# A helical minibinder for a pentatricopeptide repeat protein

The target is a pentatricopeptide repeat-containing protein from Malvaceae, or possibly one domain of it: MKKIMTISPPPLPFLGNSSLLFSLCQLLRMRICFLSRYSTSAVVVDDKITQKGIIKCMRLENLIKARSKSGSLNLQVAVCLFDSVIQMRPLPSICAFNHLIGAVSKMKHYSIVVSMCKHIMGCKEIQLDIFTMNSWLNGLCNSKQVDLGFSVLTMIFKLGLQPNAYTMNTLLLGICNESKINEA

The starting design is a 64-residue minibinder: SIAEDLEESVDAPKENYSKEQIKEVIKLGKAFLKRLRRIAKKLNSPRLKRLAALISDAIERLEQ

This is the structural model for those sequences.
Amino acid sequence: MKKIMTISPPPLPFLGNSSLLFSLCQLLRMRICFLSRYSTSAVVVDDKITQKGIIKCMRLENLIKARSKSGSLNLQVAVCLFDSVIQMRPLPSICAFNHLIGAVSKMKHYSIVVSMCKHIMGCKEIQLDIFTMNSWLNGLCNSKQVDLGFSVLTMIFKLGLQPNAYTMNTLLLGICNESKINEA
Amino acid sequence: SIAEDLEESVDAPKENYSKEQIKEVIKLGKAFLKRLRRIAKKLNSPRLKRLAALISDAIERLEQ
Repeated sequence: MKKIMTISPPPLPFLGNSSLLFSLCQLLRMRICFLSRYSTSAVVVDDKITQKGIIKCMRLENLIKARSKSGSLNLQVAVCLFDSVIQMRPLPSICAFNHLIGAVSKMKHYSIVVSMCKHIMGCKEIQLDIFTMNSWLNGLCNSKQVDLGFSVLTMIFKLGLQPNAYTMNTLLLGICNESKINEA
Repeated sequence: SIAEDLEESVDAPKENYSKEQIKEVIKLGKAFLKRLRRIAKKLNSPRLKRLAALISDAIERLEQ
């Protein structure tokens, strides 16, 4: 797949003596290819997006947001909800996942935070944001894996996301704590 | 390795960021470097001093 094209770079209608039909086929092919990359089988009943599935996804995302606001996301609930939503098609937005990750991170279960972020990274259907990446970084730094924290920082740059003060402070704290142990 | 990740961290912003975003990354990097040098001196850590040197070089290349 050509890497120049997440920029939407050739205006699809600008093929000159072109066919708009060709440009529309390329746009549709990108959307079909994106969905096909994540649902690779002709047997796609589990991957098929339905109206009932869309409504369920929206209701579950709203439930996650409400429980996050009310503080009723204990560890068991957060893990159970994560396991459920990561298997849904369509997937909920990254916002739903970030609520679950945030709850687990607040409870300081950092190994679970790292595991959740790994699963989300492996799911190409989800567009990551800086909150997800910062949560992953925080989990790694608190798990004594600061070297992998630099890999996450590189990934932030490669995804075109903007690091912020939290990103850098988290990394710095991880370095400091690991160095105190190593310099003892 | 950290050195390899830092090299990629210089290249990716130049491809993916506006001029203003690069300035903000440099600002964050310089603030980070200042704090890291202070910690390295306090802990008398050759390892952190070497890390600070790598990050300083990465920031300079990003400024170019």

The site runs from Asp147 to Glu183 of the target, across helices and the Gly160–Asn164 loop. The binder's first helix lies against target Phe150, Thr154, Phe157 and Lys158. Its second covers Met168, Leu171, Leu172 and Ile175, and its third meets Phe150, Ile175 and Ser179.

All structures and outcomes here are computed predictions, and none comes from an experiment. Each candidate carries one or more swaps in the binder and is compared with the template, the best design so far.

## Glu8→Pro

Binder Glu8, in the first helix, rests against target Thr154 and forms a salt bridge with Lys158. With proline here, predicted affinity falls steeply and the swap is dropped. No reliable binding arrangement emerges. Proline removes the charge and lacks the amide hydrogen that a helix needs, so the damage may reach well beyond the salt bridge.

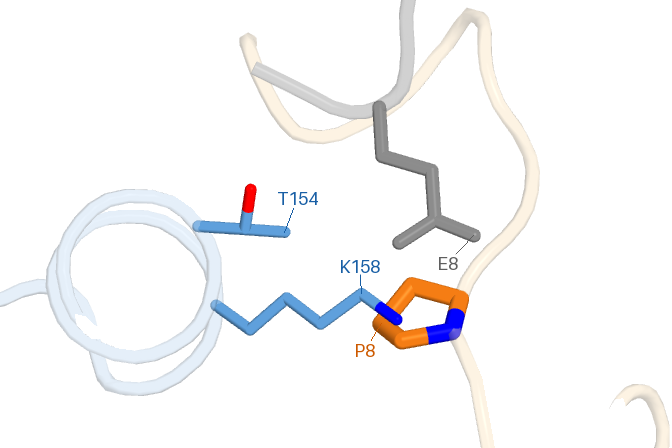
Glu8→Pro overlaid on the template's pose near target Thr154 and Lys158, with the old side chain gray, the new one orange and target residues blue. Throughout, dashed lines are the polar contacts of just the one model drawn; the discussion ignores those that don't recur across predictions.

## Tyr17→Ser

From the loop after the first helix, binder Tyr17 contacts target Phe157, Gly160 and Leu161, and hydrogen-bonds to the Leu161 backbone. The serine candidate scores far below the template, which stands. Its position on the target is uncertain. Serine keeps a hydroxyl, but probably cannot replace the ring's reach and broad surface.

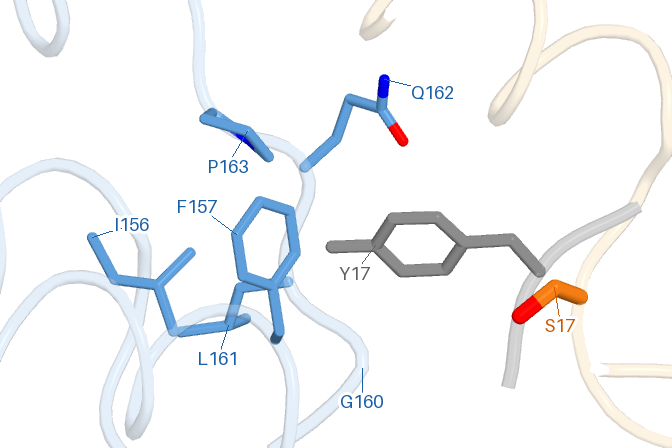
Tyr17→Ser overlaid on the template's pose, with target Phe157, Gly160 and Leu161.

## Ser9→Ala

Binder Ser9, in the first helix, hydrogen-bonds to target Thr154 and touches Phe157. Alanine makes a better predicted binder and enters the template.

Ala9 nestles against both target residues without the hydrogen bond. Nearby, binder Asp5 gains a bond to the target's Ser151 backbone, and Glu8 settles against Lys158. A small, nonpolar, helix-favoring residue seems to suit this spot better than a hydroxyl, which must shed water to bind.

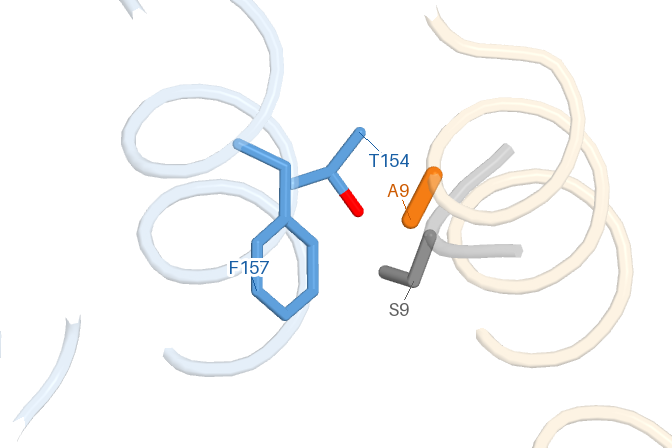
Ser9→Ala beside target Thr154 and Phe157.

## Val25→Thr and Leu43→Arg

Both positions lie in the binder's second helix. Val25 contacts target Phe157 and Pro163, while Leu43 only grazes Ser179. The modelled interface improves, and both swaps are carried forward.

Thr25 keeps the Phe157 contact and gives up Pro163 for a hydrogen bond to Gln162, although binder Gln21 loses its contact with that residue. Arg43 hydrogen-bonds to the backbone of target Cys176. Each swap supplies a polar partner for the target, but neither is tested alone, so the credit cannot be divided.

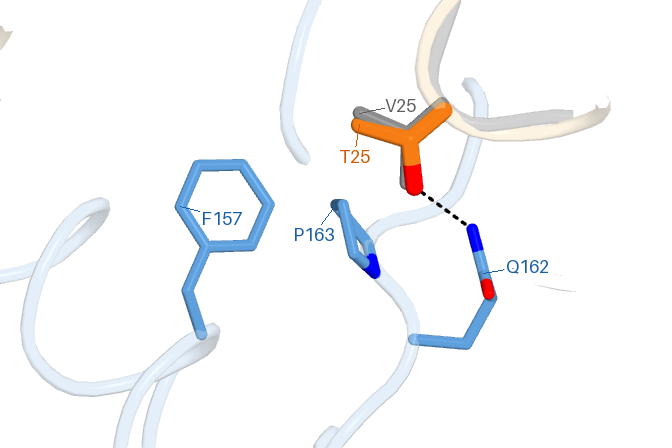
Val25→Thr with target Phe157, Gln162 and Pro163.

## Asp5→Ala

In the first helix, binder Asp5 touches target Phe150 and Ser151, hydrogen-bonds to Ser151, and bonds to Thr154 through its backbone. With alanine, predicted affinity is essentially unchanged, and the template keeps Asp5.

Ala5 retains the Phe150 contact and the backbone bond. The links to Ser151 disappear, as do binder Asn16's hydrogen bonds to the target backbone. These polar contacts apparently contribute little on balance.

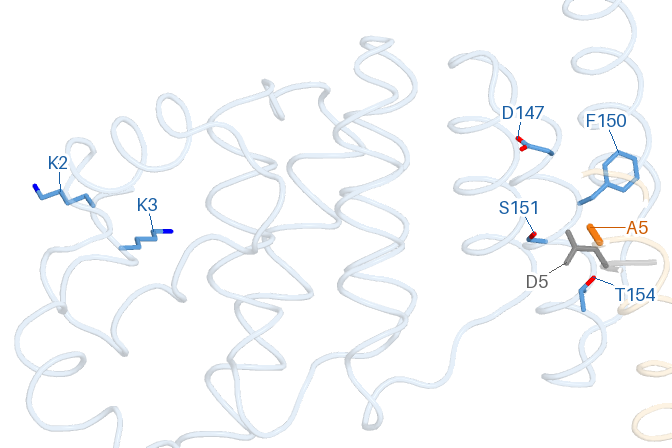
Asp5→Ala near target Phe150, Ser151 and Thr154.

## Ala12→Thr and Asn16→Leu

Toward the end of the first helix, binder Ala12 lies against target Phe157 and Lys158, and Asn16 hydrogen-bonds to the backbone of both. The candidate is a poorer predicted binder, so neither swap is kept.

Thr12 keeps alanine's partners, while Leu16 touches Lys158 without hydrogen bonding. The lost bonds are a tempting explanation, yet they also vanished with Asp5→Ala at no evident cost. Threonine's branched side chain may fit the helix less well, but the two effects cannot be separated.

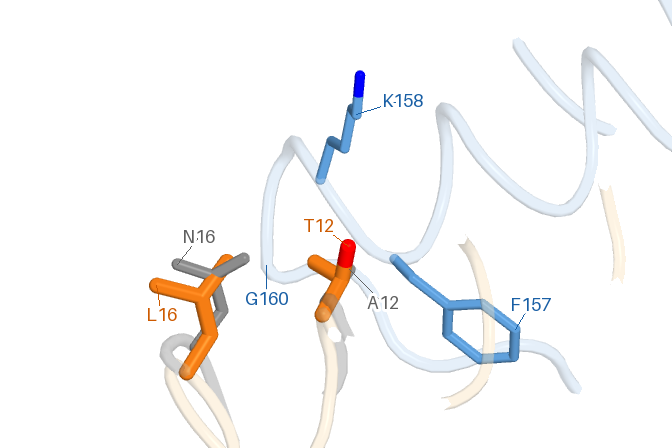
Ala12→Thr and Asn16→Leu with target Phe157, Lys158 and Gly160.

## Tyr17→Arg

In the current template, the binder's loop residue Tyr17 spans target Phe157 and Gly160 through Gln162, still bonding to the Leu161 backbone. Arginine sends predicted affinity sharply down and is discarded. The complex cannot be modelled with confidence. Since neither a small hydroxyl nor a long, charged hydrogen-bond donor serves, the flat aromatic ring probably matters.

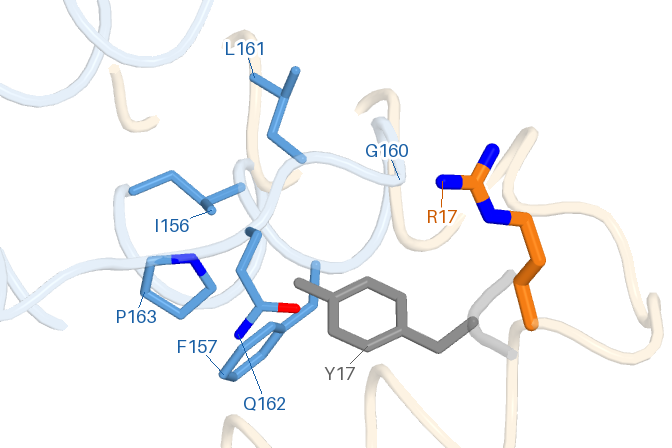
Tyr17→Arg overlaid on the template's pose, with target Phe157 and the Gly160–Pro163 stretch.

## Glu4→Pro

Binder Glu4, early in the first helix, makes no lasting contact with the target. The proline candidate scores far below the template and is set aside. It finds no dependable placement, and no contact of Glu4 accounts for that. Proline may distort the turn that presents binder Asp5 and Leu6 to target Phe150.

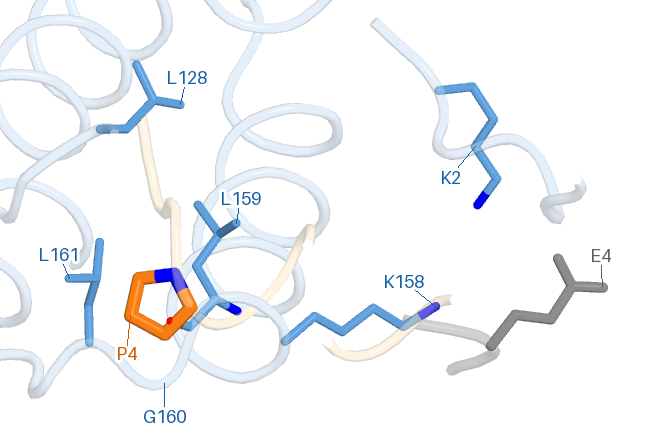
Glu4→Pro overlaid on the template's pose, with target residues including Lys158 and Leu159.

## Arg43→His

Binder Arg43 hydrogen-bonds from the second helix to the backbone of target Cys176. Histidine scores about level with the template, and arginine stays.

His43 instead touches and hydrogen-bonds to target Glu183, while binder Gln21 regains contact with Gln162. This edge of the site seems to offer alternative polar partners of similar value.

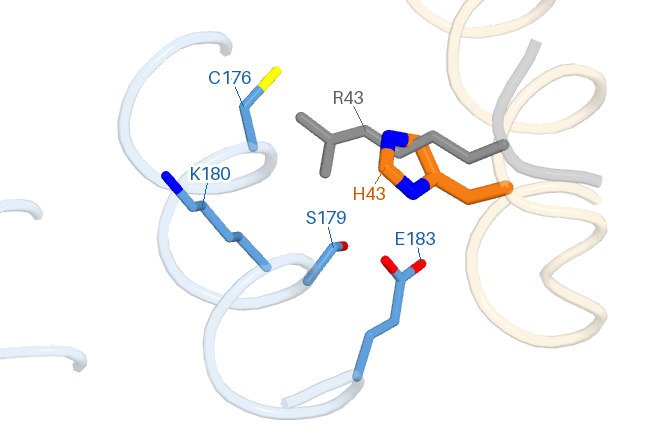
Arg43→His near target Cys176, Ser179, Lys180 and Glu183.

## Phe32→Val and Ser45→Asp

Binder Phe32, in the second helix, covers target Met168, Leu171, Leu172 and Ile175. Ser45, in the following loop, hydrogen-bonds to target Glu183. The modelled interface deteriorates severely, and the template is retained.

No trustworthy docking is obtained. Valine would leave much of the hydrophobic patch unfilled, and aspartate would put a negative charge beside Glu183. Either change, or both, could be responsible.

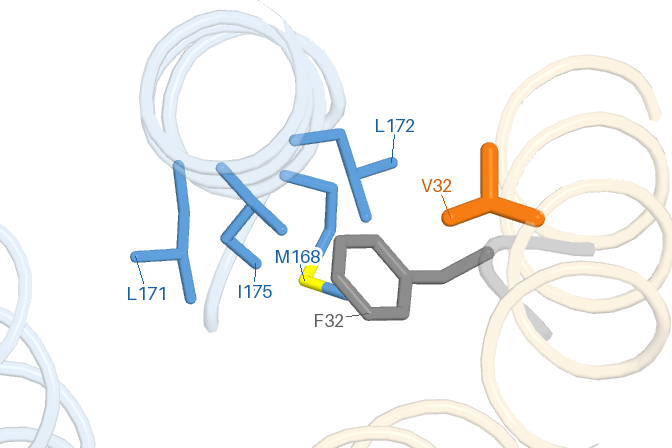
Phe32→Val with target Met168, Leu171, Leu172 and Ile175.

## Ser45→Lys

Here the binder's Ser45, the loop partner of target Glu183, changes alone. Predicted affinity holds steady, so serine remains.

Lys45 lies against Glu183 without the hydrogen bond, and binder Tyr17 picks up a contact with target Pro163. Opposite charges bring no evident gain, perhaps because water screens them at the rim of the interface.

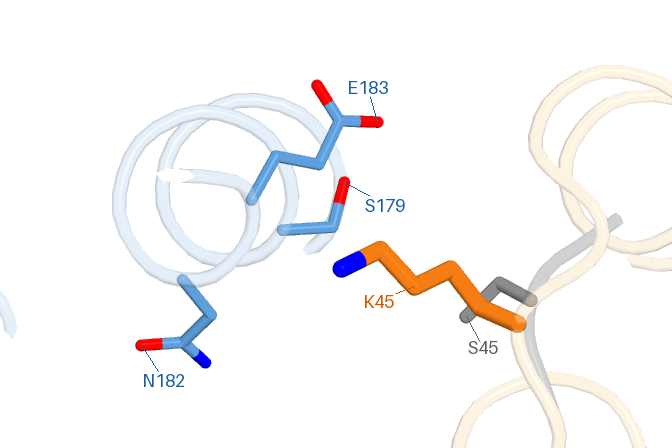
Ser45→Lys near target Ser179, Asn182 and Glu183.

## Ala9→Phe

Binder Ala9 sits in the first helix against target Thr154 and Phe157. Phenylalanine gives a poorer predicted binder and is not adopted.

Phe9 touches Phe157 but no longer Thr154, and binder Asn16 loses its bond to the target's Lys158 backbone. The ring is probably too bulky to let the helix sit closely, so nonpolar character alone is not enough.

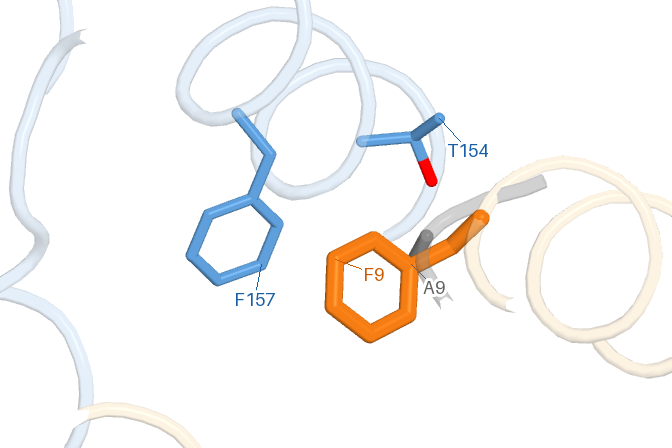
Ala9→Phe beside target Thr154 and Phe157.

## Asp5→Met

Asp5 of the binder contacts target Phe150 and hydrogen-bonds to Ser151 and, through its backbone, Thr154. The methionine candidate scores much the same as the template, which is left as it is.

Met5 keeps Phe150 and the backbone bond, but trades Ser151 for target Asp147. Binder Asn16 exchanges its hydrogen bonds for simple contact with Lys158, and Leu28 reaches target Met168. With aspartate, alanine and methionine all comparable, this side chain appears to matter little.

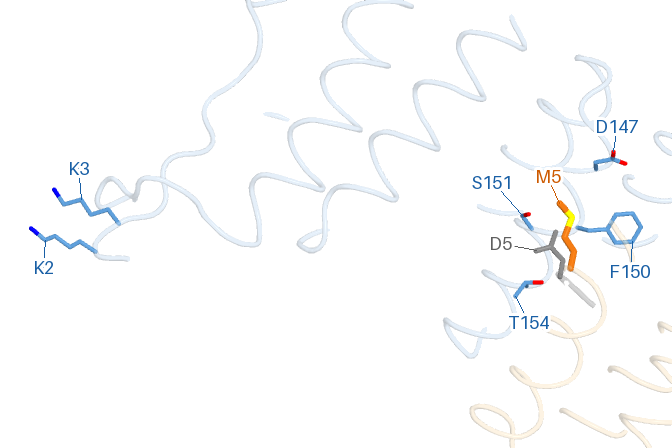
Asp5→Met near target Asp147, Phe150, Ser151 and Thr154.

## Leu6→Val and Leu48→Tyr

Binder Leu6, in the first helix, touches target Phe150, and Leu48, in the third, touches Ser179. Predicted affinity falls a long way, and both leucines stay.

The candidate has no well-defined place on the target. Valine is shorter and less suited to a helix, while tyrosine may crowd the space beside Ser179. This pairing cannot show which matters more.

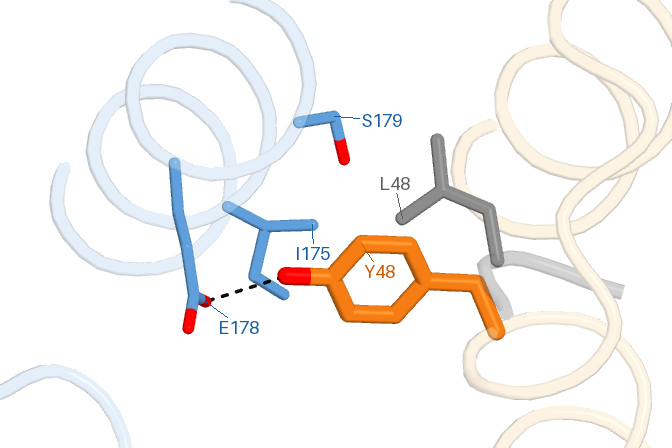
Leu48→Tyr with target Ile175, Glu178 and Ser179.

## Ala9→Pro

Binder Ala9 faces target Thr154 and Phe157 from the middle of the first helix. With proline the design is a far poorer predicted binder, and alanine is kept. The binding geometry is left unresolved. Although small, proline probably bends the helix just where it must lie close to the target.

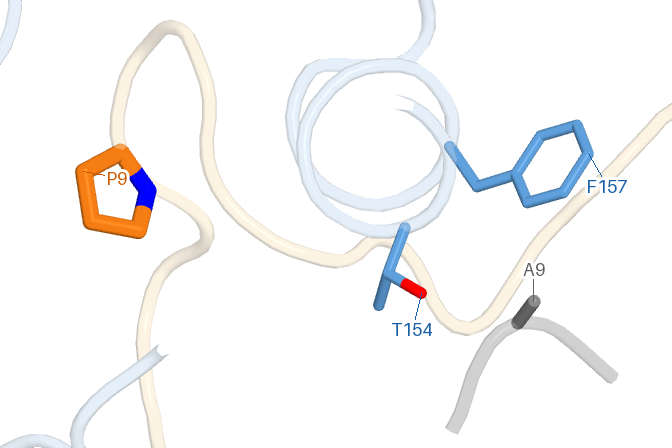
Ala9→Pro overlaid on the template's pose, with target Thr154 and Phe157.

## Leu48→Phe

Binder Leu48, the third-helix contact for target Ser179, now changes by itself. The candidate scores far below the template and is dropped. Again, no convincing complex is predicted. An aromatic ring here is enough to do the damage, plausibly by crowding the target or the binder's own helices. Tyrosine may have done likewise, though the effect of Leu6→Val remains unknown.

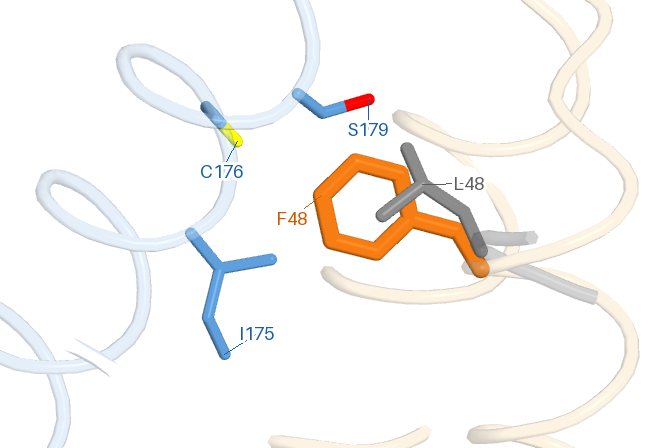
Leu48→Phe overlaid on the template's pose, with target Ile175, Cys176 and Ser179.

## Pro13→Ala

Binder Pro13, late in the first helix, rests against target Phe157. With alanine, predicted affinity rises, and the swap joins the template.

Ala13 touches the same ring, so the contacts do not explain the gain. Restoring a backbone amide hydrogen may steady the helix, in keeping with the cost of proline at binder positions 4, 8 and 9.

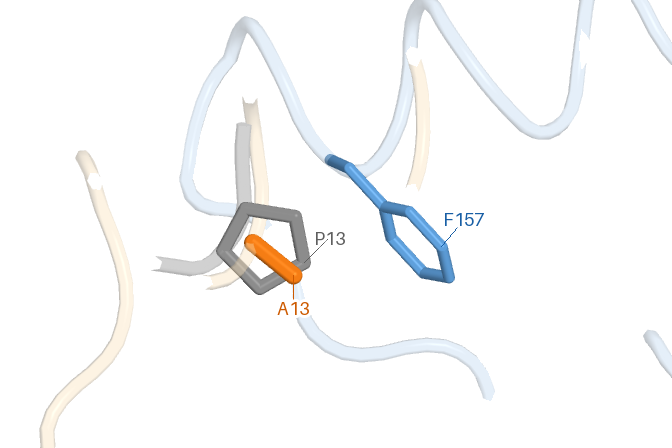
Pro13→Ala beside target Phe157.

## The resulting design

The best design combines Ser9→Ala, Pro13→Ala, Val25→Thr and Leu43→Arg: SIAEDLEEAVDAAKENYSKEQIKETIKLGKAFLKRLRRIAKKRNSPRLKRLAALISDAIERLEQ

It is a far better predicted binder than the starting design, and its interface is modelled with confidence.

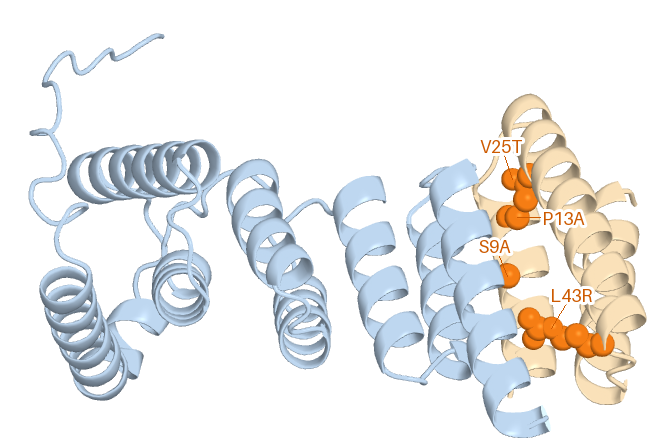
The final complex, with the target pale blue, the binder pale orange and side chains that differ from the start as orange spheres.

## What this target wants from a binder

The predictions favor an unbroken first helix with small side chains facing target Thr154 and Phe157, as binder Ala9, Ala12 and Ala13 provide. They favor tyrosine at binder position 17, against the target's Gly160–Leu161 turn, and leucine at 48, beside Ser179.

In the model, binder Phe32 and Leu36 cover the hydrophobic patch around target Leu172, while Ile2, Leu6 and Leu51 gather around Phe150. None is tested alone, but their contacts argue for keeping substantial nonpolar side chains there.

Polar residues at binder positions 25 and 43 are favored as a pair, with arginine and histidine comparable at 43. Position 5 tolerates varied side chains, and 45 accepts serine or lysine. The predictions weigh against proline in the first helix, aromatic bulk at 9 or 48, and loss of the ring at 17.